Mutating a nanobody against a DUF3010 family protein

The target, a DUF3010 family protein from Bacteroidota: MKVIAIDINGSRVIFYAVERLADGSFANITGGFKSITVKDDYDNEEIREFQSTVHSFFDNLNPDRIGVIKRMTKGMFAASPVSFKLEGLIQCYKNRDIEFISPVTLTAHFKKNAFTLAPQFNYQTDAARLAQYLFS

The starting nanobody, numbered sequentially along its chain: EVQLVESGGGLVQPGGSLRLSCAASGGTVDLNAVGWFRQAPGKEREFVAAIRWLEDRTAYADSVKGRFTISADNSKNTAYLQMNSLKPEDTAVYYCAKLLGSVPEDWGQGTLVTVSS

Modelled complex:
Amino acid sequence: MKVIAIDINGSRVIFYAVERLADGSFANITGGFKSITVKDDYDNEEIREFQSTVHSFFDNLNPDRIGVIKRMTKGMFAASPVSFKLEGLIQCYKNRDIEFISPVTLTAHFKKNAFTLAPQFNYQTDAARLAQYLFS
Amino acid sequence: EVQLVESGGGLVQPGGSLRLSCAASGGTVDLNAVGWFRQAPGKEREFVAAIRWLEDRTAYADSVKGRFTISADNSKNTAYLQMNSLKPEDTAVYYCAKLLGSVPEDWGQGTLVTVSS
């Protein structure tokens, strides 16, 4: 079973992909595609390239689940407008539905379950937590 | 096993300034989104300030706006709260927390700030 977890911060999209092996252990299958940053979301070519690159990453891994950490659209904790543009481009992936998981759900899950994955970089921690959640 | 550690609290006179720090100890944690909260004796913990530095967003409680400034140094995985023009009503234990969306996680132990003559 393979999952891709996605954490979007402004114009930066962070990926963490995990495979649960037959022995129950977890393998990090993210490879070199750890994050992508869109520099100018008003550049049509950059936007097309972002969508194509991300959708190709999904196709290459052929995951069973793809999840995104859900973000606030309004209020003092709202995510930036560019982040929702990038989310929409991710959501357009045609070969598998994207699941949106709330922070409340993740926080509640990890109050009851230990986080056991070991992301290589601090910025991957939230995506890795979502990846582990997607196996539950 | 991740611990957030607040420091920089102390006793200060009204009108004075303090700078609080929040650093991660142990494990892996992304401090891109950090909140400061405070709890005065006999009161509930209340929101003070938050930062999402990758999104260039900050938020402040009305009671501290214009006096407090939240910032972060991603290279040190540390967040700061600069508190100026302190008042007796700012007396509280100050806590930092990692934010997942608006949900605070990974609380620290707190640092006491006392504002009095």
């Amino acid at each position: 079973m393979k999952v891709i977890a996605i954490d979007i911060n402004g114009s930066r999209v962070i990926f963490y992909a995990v495979e649960r092996l037959a022995d129950g252990s977890f393998a990090n299958i993210t490879g070199g595609f750890k994050s992508i940053t869109v520099k100018d979301d008003y550049d049509n070519e950059e936007i097309r390239e972002f969508q194509s690159t991300v959708h190709s990453f999904f196709d290459n891994l052929n995951p069973d689940r793809i999840g995104v950490i859900k973000r606030m659209t309004k209020g003092m904790f709202a995510a930036s407008p560019v982040s929702f543009k990038l989310e929409g481009l991710i959501q357009c992936y045609k070969n598998r539905d994207i699941e949106f998981i709330s922070p409340v759900t993740l926080t509640a899950h990890f109050k009851k379950n230990a986080f056991t994955l070991a992301p290589q970089f601090n910025y991957q921690t939230d995506a890795a937590r979502l990846a582990q959640y997607l196996f539950s | 096993e991740v611990q957030l550690v607040e420091s920089g609290g102390g006793l200060v006179q009204p009108g004075g300034s303090l700078r609080l720090s929040c650093a991660a100890s142990g494990g892996t944690v992304d401090l891109n989104a950090v909140g400061w909260f405070r709890q005065a004796p006999g009161k509930e913990r209340e929101f003070v300030a938050a930062i999402r530095w990758l999104e260039d967003r900050t938020a402040y409680a009305d009671s501290v706006k214009g006096r407090f400034t939240i910032s972060a140094d991603n290279s040190k995985n540390t967040a700061y709260l600069q508190m100026n023009s302190l008042k007796p009503e700012d007396t509280a234990v100050y806590y930092c927390a990692k934010l997942l969306g608006s949900v605070p996680e990974d609380w620290g132990q707190g640092t006491l700030v006392t504002v009095s003559s």

None of these binders has been made or assayed, and every structure and effect on binding is a computed prediction.

What happens if the binder's CDR3 receives L99S and V103A?

Prediction: The pair is computed to be strongly unfavorable. In the starting design, our first parent, Leu99 rests against the target's Phe77, and Val103 against its Pro103, Val104 and Thr107. The mutant cannot be placed reliably on the target. Both mutations remove nonpolar surface, a plausible cause, and neither is kept.

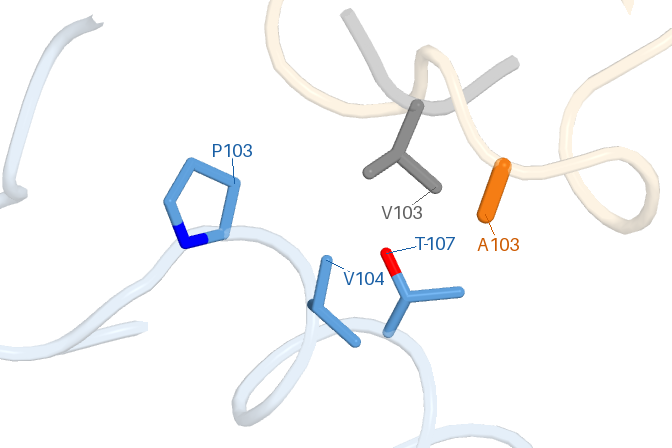
V103A beside the target's Pro103, Val104 and Thr107, with the old side chain gray, the new one orange and target residues blue. In every panel, a dashed line is a polar contact in that particular model; the text goes by what most predictions agree on, which may be fewer bonds.

How about T28H in CDR1 with L54P in CDR2?

Prediction: This is a large predicted loss. The parent's Thr28 touches the target's Asn122, and its Leu54 touches Asn9 on a target strand. Histidine is bulkier than threonine, and proline restricts the backbone, but without a trustworthy model of the complex we cannot tell which matters.

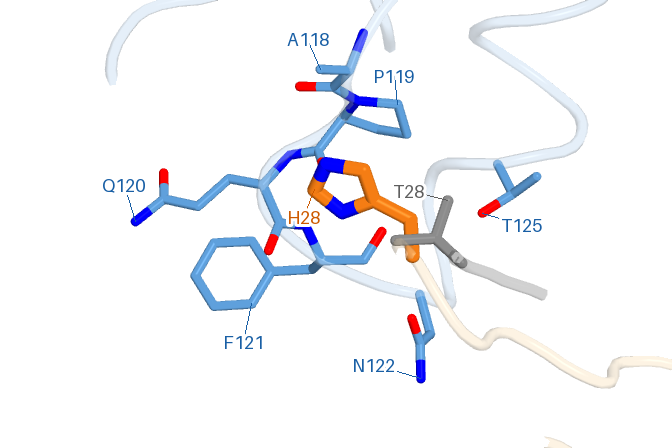
T28H, overlaid on the parent's complex, near target residues Ala118 to Asn122 and Thr125.

Suppose we combine W53S in CDR2 with S102Y in CDR3?

Prediction: The result is a predicted gain. Binder position 53 has no persistent contact with either side chain. Ser102 touches only the target's Phe77, whereas Tyr102 also reaches Met72 and Pro103. Covering this nonpolar patch with a ring may explain the gain, though W53S could contribute indirectly. Elsewhere, the binder's Asp30 leaves the target's like-charged Asp7 and its Tyr123, and Asn32 loses its hydrogen bond to the target's Asn9. This mutant becomes the parent.

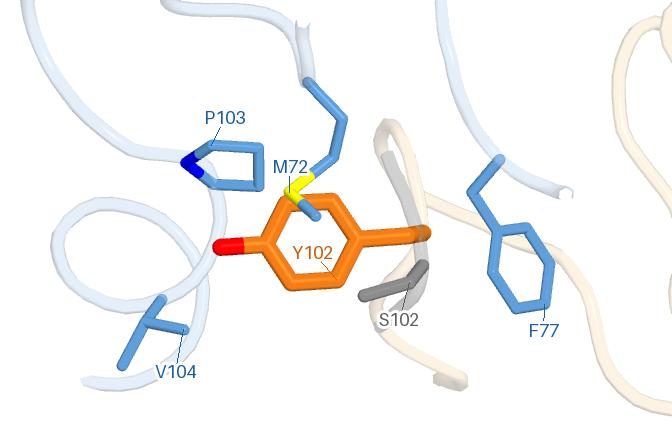
S102Y with the target's Met72, Phe77, Pro103 and Val104.

What do V29F, N32F, L100I and Y102F do together?

Prediction: They are computed to be highly unfavorable. The parent's Val29 makes a backbone hydrogen bond to the target's Asn122, and Asn32 grazes Asn9. Leu100 lies against the target's Pro103, Leu106 and Asp126, next to the patch under Tyr102. No dependable binding arrangement emerges for the mutant. The CDR3 mutations look conservative, so the new CDR1 rings may be too bulky, but nothing isolates them.

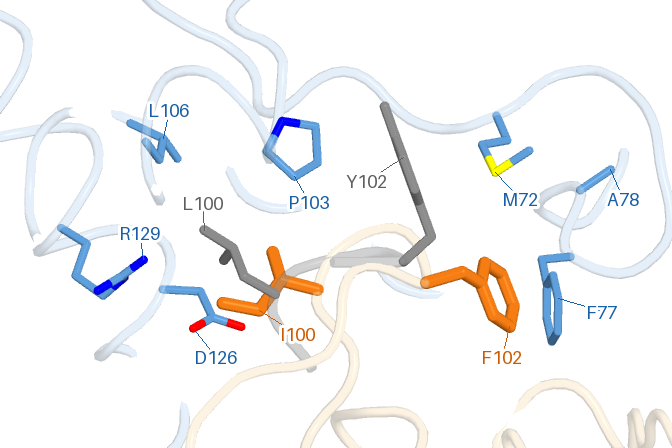
L100I and Y102F among the target's Met72, Phe77, Ala78, Pro103, Leu106, Asp126 and Arg129.

What if CDR2 takes larger side chains, with A50F, L54W and A59M?

Prediction: A predicted loss follows. Phe50 presses on the target's Phe77, which Ala50 only brushes. Trp54 extends beyond Leu54's partner, Asn9, to the target's Arg12, Ile14 and Tyr123, and Met59 keeps Ala59's contact with Met76. The binder also gains a Thr28 contact and the Asn32 hydrogen bond, while Glu105 lies less closely against the target's Thr107. These mostly added contacts do not explain the loss, and the parent stays.

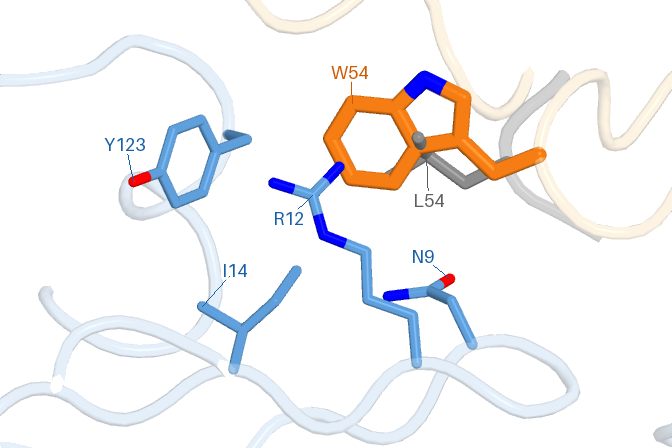
L54W with the target's Asn9, Arg12, Ile14 and Tyr123.

Now, how does a mutant with D30R, R57G, L100E and Y102N fare?

Prediction: It shows a steep predicted loss, with no credible placement on the target. Arg30 would end the charge repulsion between Asp30 and the target's Asp126, but Glu100 puts a new negative charge where Leu100 touches that same aspartate. Gly57 removes the arginine that hydrogen-bonds to the target's Ala78 backbone, and Asn102 gives up the ring over Met72, Phe77 and Pro103. Any of the last three could be costly.

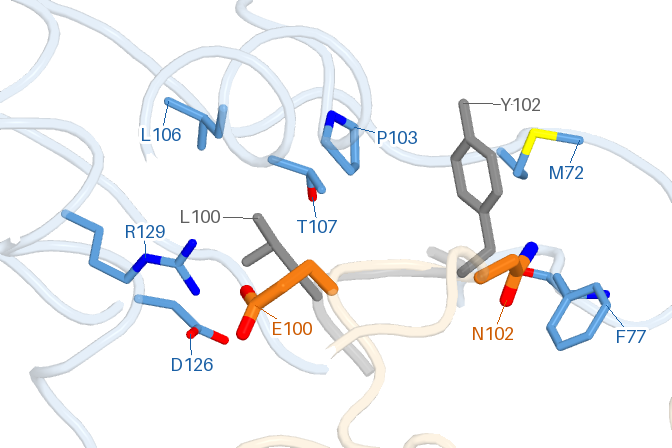
L100E and Y102N, overlaid on the parent's complex, near the target's Met72, Phe77, Pro103, Leu106, Thr107, Asp126 and Arg129.

And D30Y together with L54M?

Prediction: This combination is computed to be favorable. Tyr30 keeps Asp30's contact with the target's Asn122, adds Tyr123, and takes a negative charge away from Asp126. Met54 retains Asn9 and reaches the target's Ile14, and the binder's Asn32 again hydrogen-bonds to Asn9. Less repulsion and closer nonpolar contact are both reasonable explanations. Both mutations pass into the new parent.

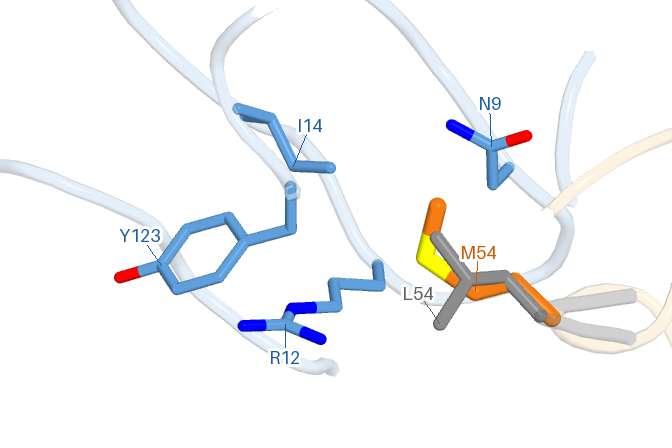
L54M with the target's Asn9, Arg12, Ile14 and Tyr123.

What would you expect from N32L, R52F, M54W and Y102V?

Prediction: The predicted loss is large. Leu32 trades the hydrogen bond to the target's Asn9 for contact with Tyr123. Phe52 still touches the target's Phe77 but cannot make Arg52's hydrogen bonds to the Phe77 and Ala78 backbone. Val102 keeps only Phe77 from tyrosine's patch, losing Met72, Pro103 and Val104. Trp54 adds the target's Arg12 and Tyr123, which apparently does not compensate.

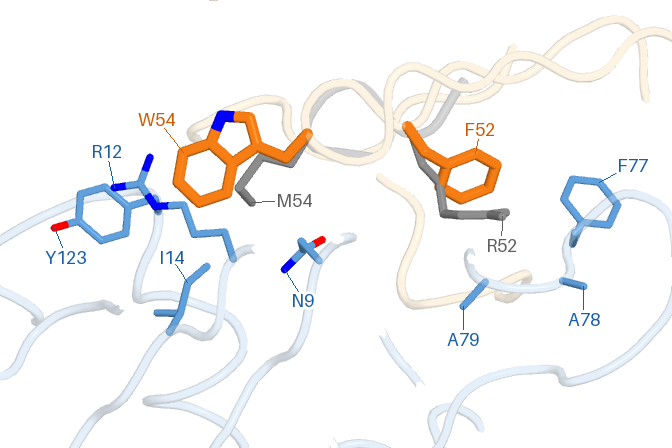
M54W and R52F among the target's Asn9, Arg12, Ile14, Phe77, Ala78, Ala79 and Tyr123.

What comes of E55S and R57Y in CDR2?

Prediction: The two are computed to be very unfavorable. The parent's Glu55 hydrogen-bonds to the target's Gly10 backbone and to Ser80, while the shorter Ser55 bonds only to Asn9. Tyr57 bonds to the target's Met76 and Ala78 backbone but loses arginine's contact with Ala79 and Ser80. The binder's Asn32 and Arg52 also lose hydrogen bonds. The loss may reflect a broken polar network between the target's Gly10 and Ser80 loops.

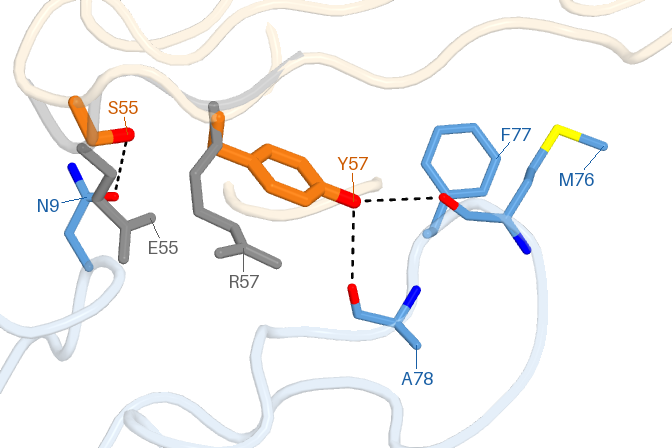
E55S and R57Y, with the parent overlaid on the mutant's complex, near the target's Asn9, Met76, Phe77 and Ala78.

What about T28I paired with R52F?

Prediction: Computed binding is essentially unchanged. Ile28 touches the target's Phe115 where Thr28 touches Asn122. Phe52 again keeps Phe77 while dropping the backbone hydrogen bonds, and the binder's Arg57 loses contact with Ser80. Unless the mutations offset each other, Arg52's bonds seem dispensable, so R52F is unlikely to explain the earlier loss alone. We keep the parent.

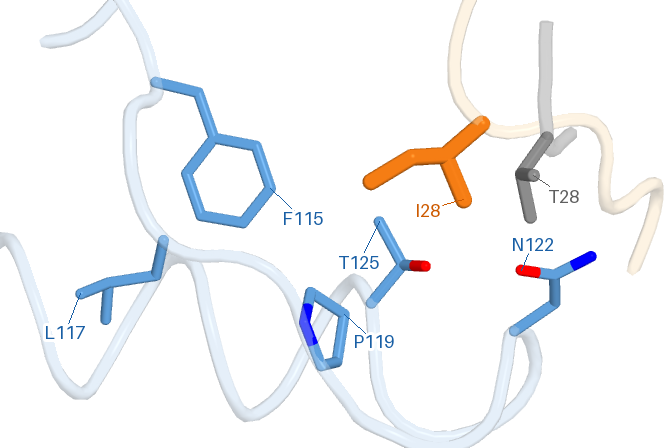
T28I near the target's Phe115, Leu117, Pro119, Asn122 and Thr125.

How does the binder respond to R52E, M54L, R57K and Y102R?

Prediction: The set brings a predicted gain. Arg102 keeps the target's Met72 and Phe77, exchanges Pro103 and Val104 for Ala78 and Ala79, and hydrogen-bonds to the Phe77 and Ala78 backbone. Those are the bonds that position 52 gives up, although Glu52 still touches Phe77. Arginine plausibly suits position 102 because its long chain covers nonpolar groups while its tip donates hydrogen bonds.

Lys57 keeps the bond to the target's Ala78, adds one to Ser80 and touches Phe77, as Ala50, Ala59 and Leu99 of the binder now do. Leu54 gives up the target's Ile14, and Asn32 its bond to Asn9. No single mutation can take the credit, and all four enter the parent.

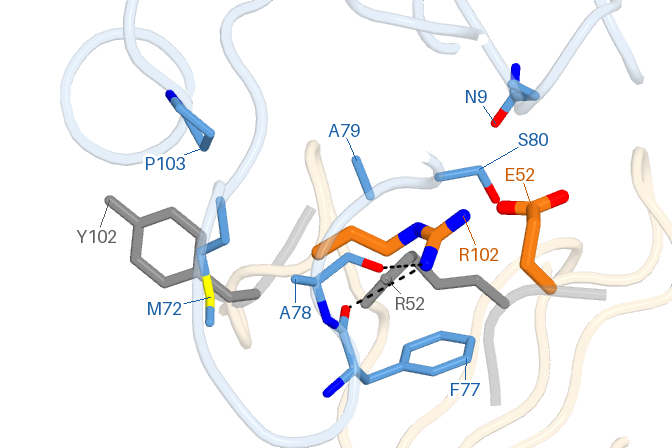
Y102R and R52E among the target's Asn9, Met72, Phe77, Ala78, Ala79, Ser80 and Pro103.

What if we now introduce D56G and R102Y?

Prediction: Here there is a large predicted loss. Binder position 56 has no lasting contact before or after. Tyr102 regains the target's Pro103 but loses Ala78, Ala79 and the backbone hydrogen bonds, and the binder's Ala50 and Glu52 slip off Phe77. With Arg52 gone, Arg102's bonds may matter more, though glycine could also loosen CDR2.

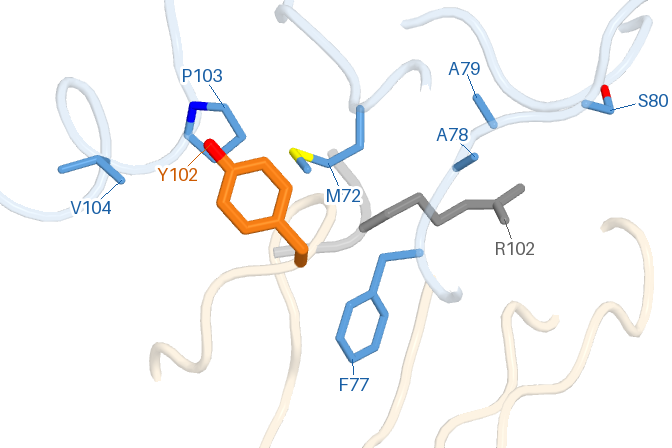
R102Y with the target's Met72, Phe77, Ala78, Ala79, Ser80, Pro103 and Val104.

Where do T58G and G101E take us?

Prediction: They are computed to be markedly unfavorable, and the mutant's position on the target is uncertain. The parent's Thr58 only skims the target's Phe77, but Gly101 forms a backbone-to-backbone hydrogen bond with Met72. Such a close approach may leave no room for a side chain.

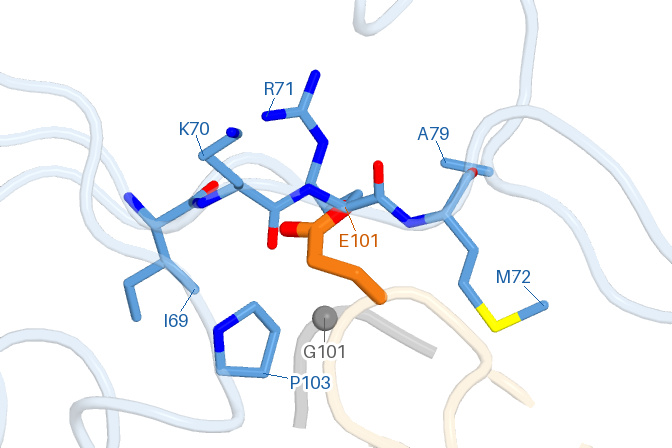
G101E, overlaid on the parent's complex, near the target's Ile69, Lys70, Arg71, Met72, Ala79 and Pro103.

What is the effect of V29Q, N32F, E55D and G101L?

Prediction: The calculation gives a heavy loss and no reliable complex. The parent's Val29 and Asn32 make little or no target contact. Asp55 may be too short to bridge the target's Gly10 and Ser80 as Glu55 does. Leu101 again puts a side chain on the glycine that meets the target's Met72, which fits the idea of crowding without proving it.

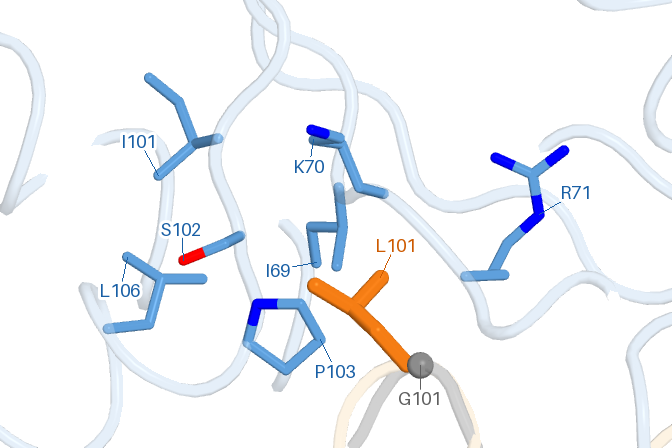
G101L, overlaid on the parent's complex, near the target's Ile69, Lys70, Arg71, Ile101, Ser102, Pro103 and Leu106.

Suppose the mutations are E52T, R102D and E105W?

Prediction: The outcome is a major predicted loss. Thr52 still touches the target's Phe77. Asp102 keeps Met72 and Phe77 but, lacking arginine's donors, loses the backbone hydrogen bonds. Trp105 lies against the target's Leu106, Thr107 and Arg129, forfeiting Glu105's hydrogen bond to Thr107 and salt bridge to Arg129. The binder shifts, and its Glu55 loses the bond to the target's Ser80. Losing these polar anchors probably outweighs tryptophan's added surface.

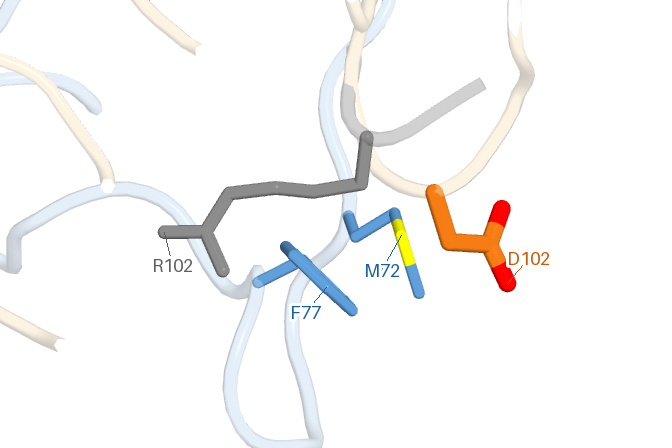
R102D, with the parent overlaid on the mutant's complex, beside the target's Met72 and Phe77.

How about three aromatic replacements, Y30F, I51F and L100Y?

Prediction: These are computed to be sharply unfavorable, leaving no convincing bound structure. The parent's Tyr30 lies along the target's Asn122, Tyr123 and Thr125, and Ile51 scarcely meets Phe77. Leu100 nestles among the target's Ile69, Pro103, Leu106 and Asp126, where tyrosine may not fit. Losing Tyr30's hydroxyl or enlarging position 51 could also contribute.

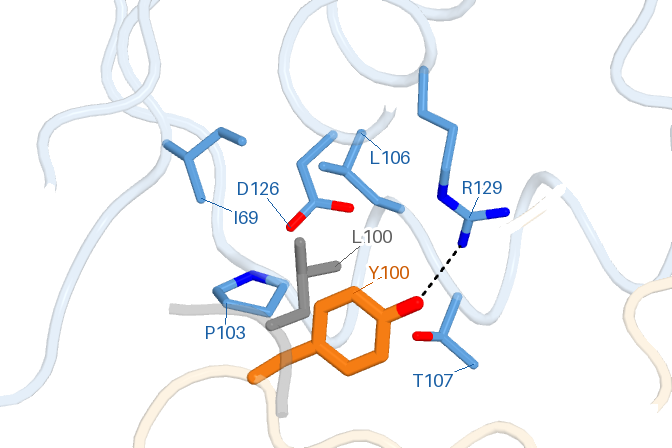
L100Y among the target's Ile69, Pro103, Leu106, Thr107, Asp126 and Arg129.

What happens with A33S in CDR1 and E105D and D106V in CDR3?

Prediction: The mutant is computed to be favorable. Ser33 just brushes the target's Phe77, where Ala33 has no regular contact. Asp105 preserves both the hydrogen bond to the target's Thr107 and the salt bridge to Arg129 with a shorter side chain. Binder position 106 has no stable contact as aspartate or valine. The contacts do not account for the gain, but all three mutations are kept.

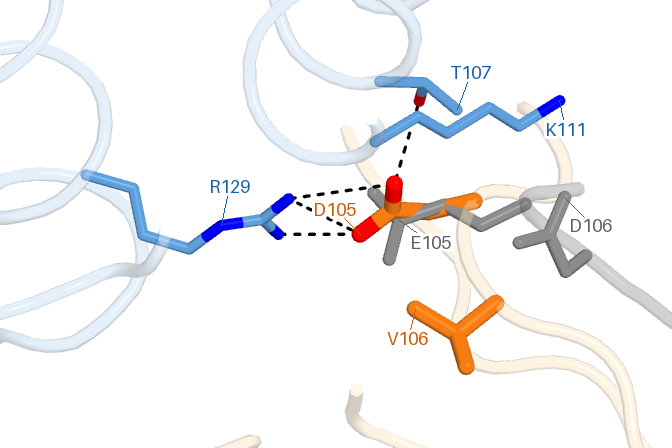
E105D and D106V near the target's Thr107, Lys111 and Arg129.

That mutant is the best design overall, a large predicted gain over the start, with a confidently modelled interface. It carries D30Y, A33S, R52E, W53S, R57K, S102R, E105D and D106V.

Its sequence: EVQLVESGGGLVQPGGSLRLSCAASGGTVYLNSVGWFRQAPGKEREFVAAIESLEDKTAYADSVKGRFTISADNSKNTAYLQMNSLKPEDTAVYYCAKLLGRVPDVWGQGTLVTVSS

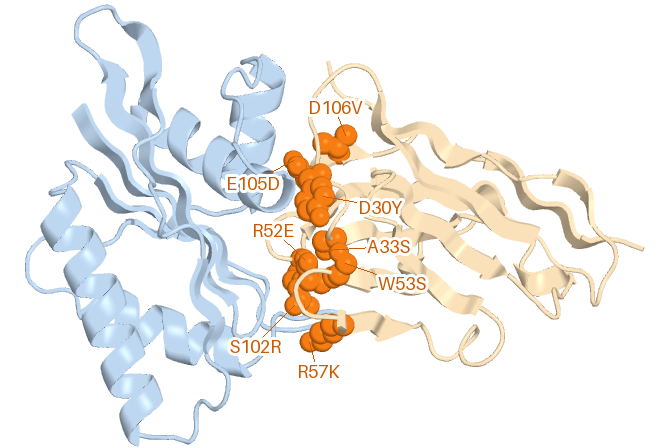
The final complex, with the target pale blue, the binder pale orange and side chains that differ from the start as orange spheres.

What, then, does this target want? The predictions favor a binder that surrounds the target's Phe77, using positions 50, 52, 57, 59, 99 and 102, and that offers hydrogen-bond donors to the loop backbone there, as Lys57 and Arg102 do. In CDR3 they favor Leu100 against the target's Pro103 and Leu106, Gly101 beside Met72, nonpolar Val103, and negative and positive charges matched to the target: an acid at 105 for Arg129 and Lys98 for Asp126. On the other side, they favor Glu55 linking the target's Gly10 and Ser80, leucine or methionine at 54 against Asn9, and tyrosine at 30 along Asn122 and Tyr123.

The predictions argue against replacing Leu100 or Gly101, shortening Glu55, putting tryptophan at 54 or 105, placing large nonpolar residues at 32, or trading Arg102 for a short side chain. Since every mutant combines several mutations, these are inferences from patterns, and added contact alone does not guarantee a predicted gain.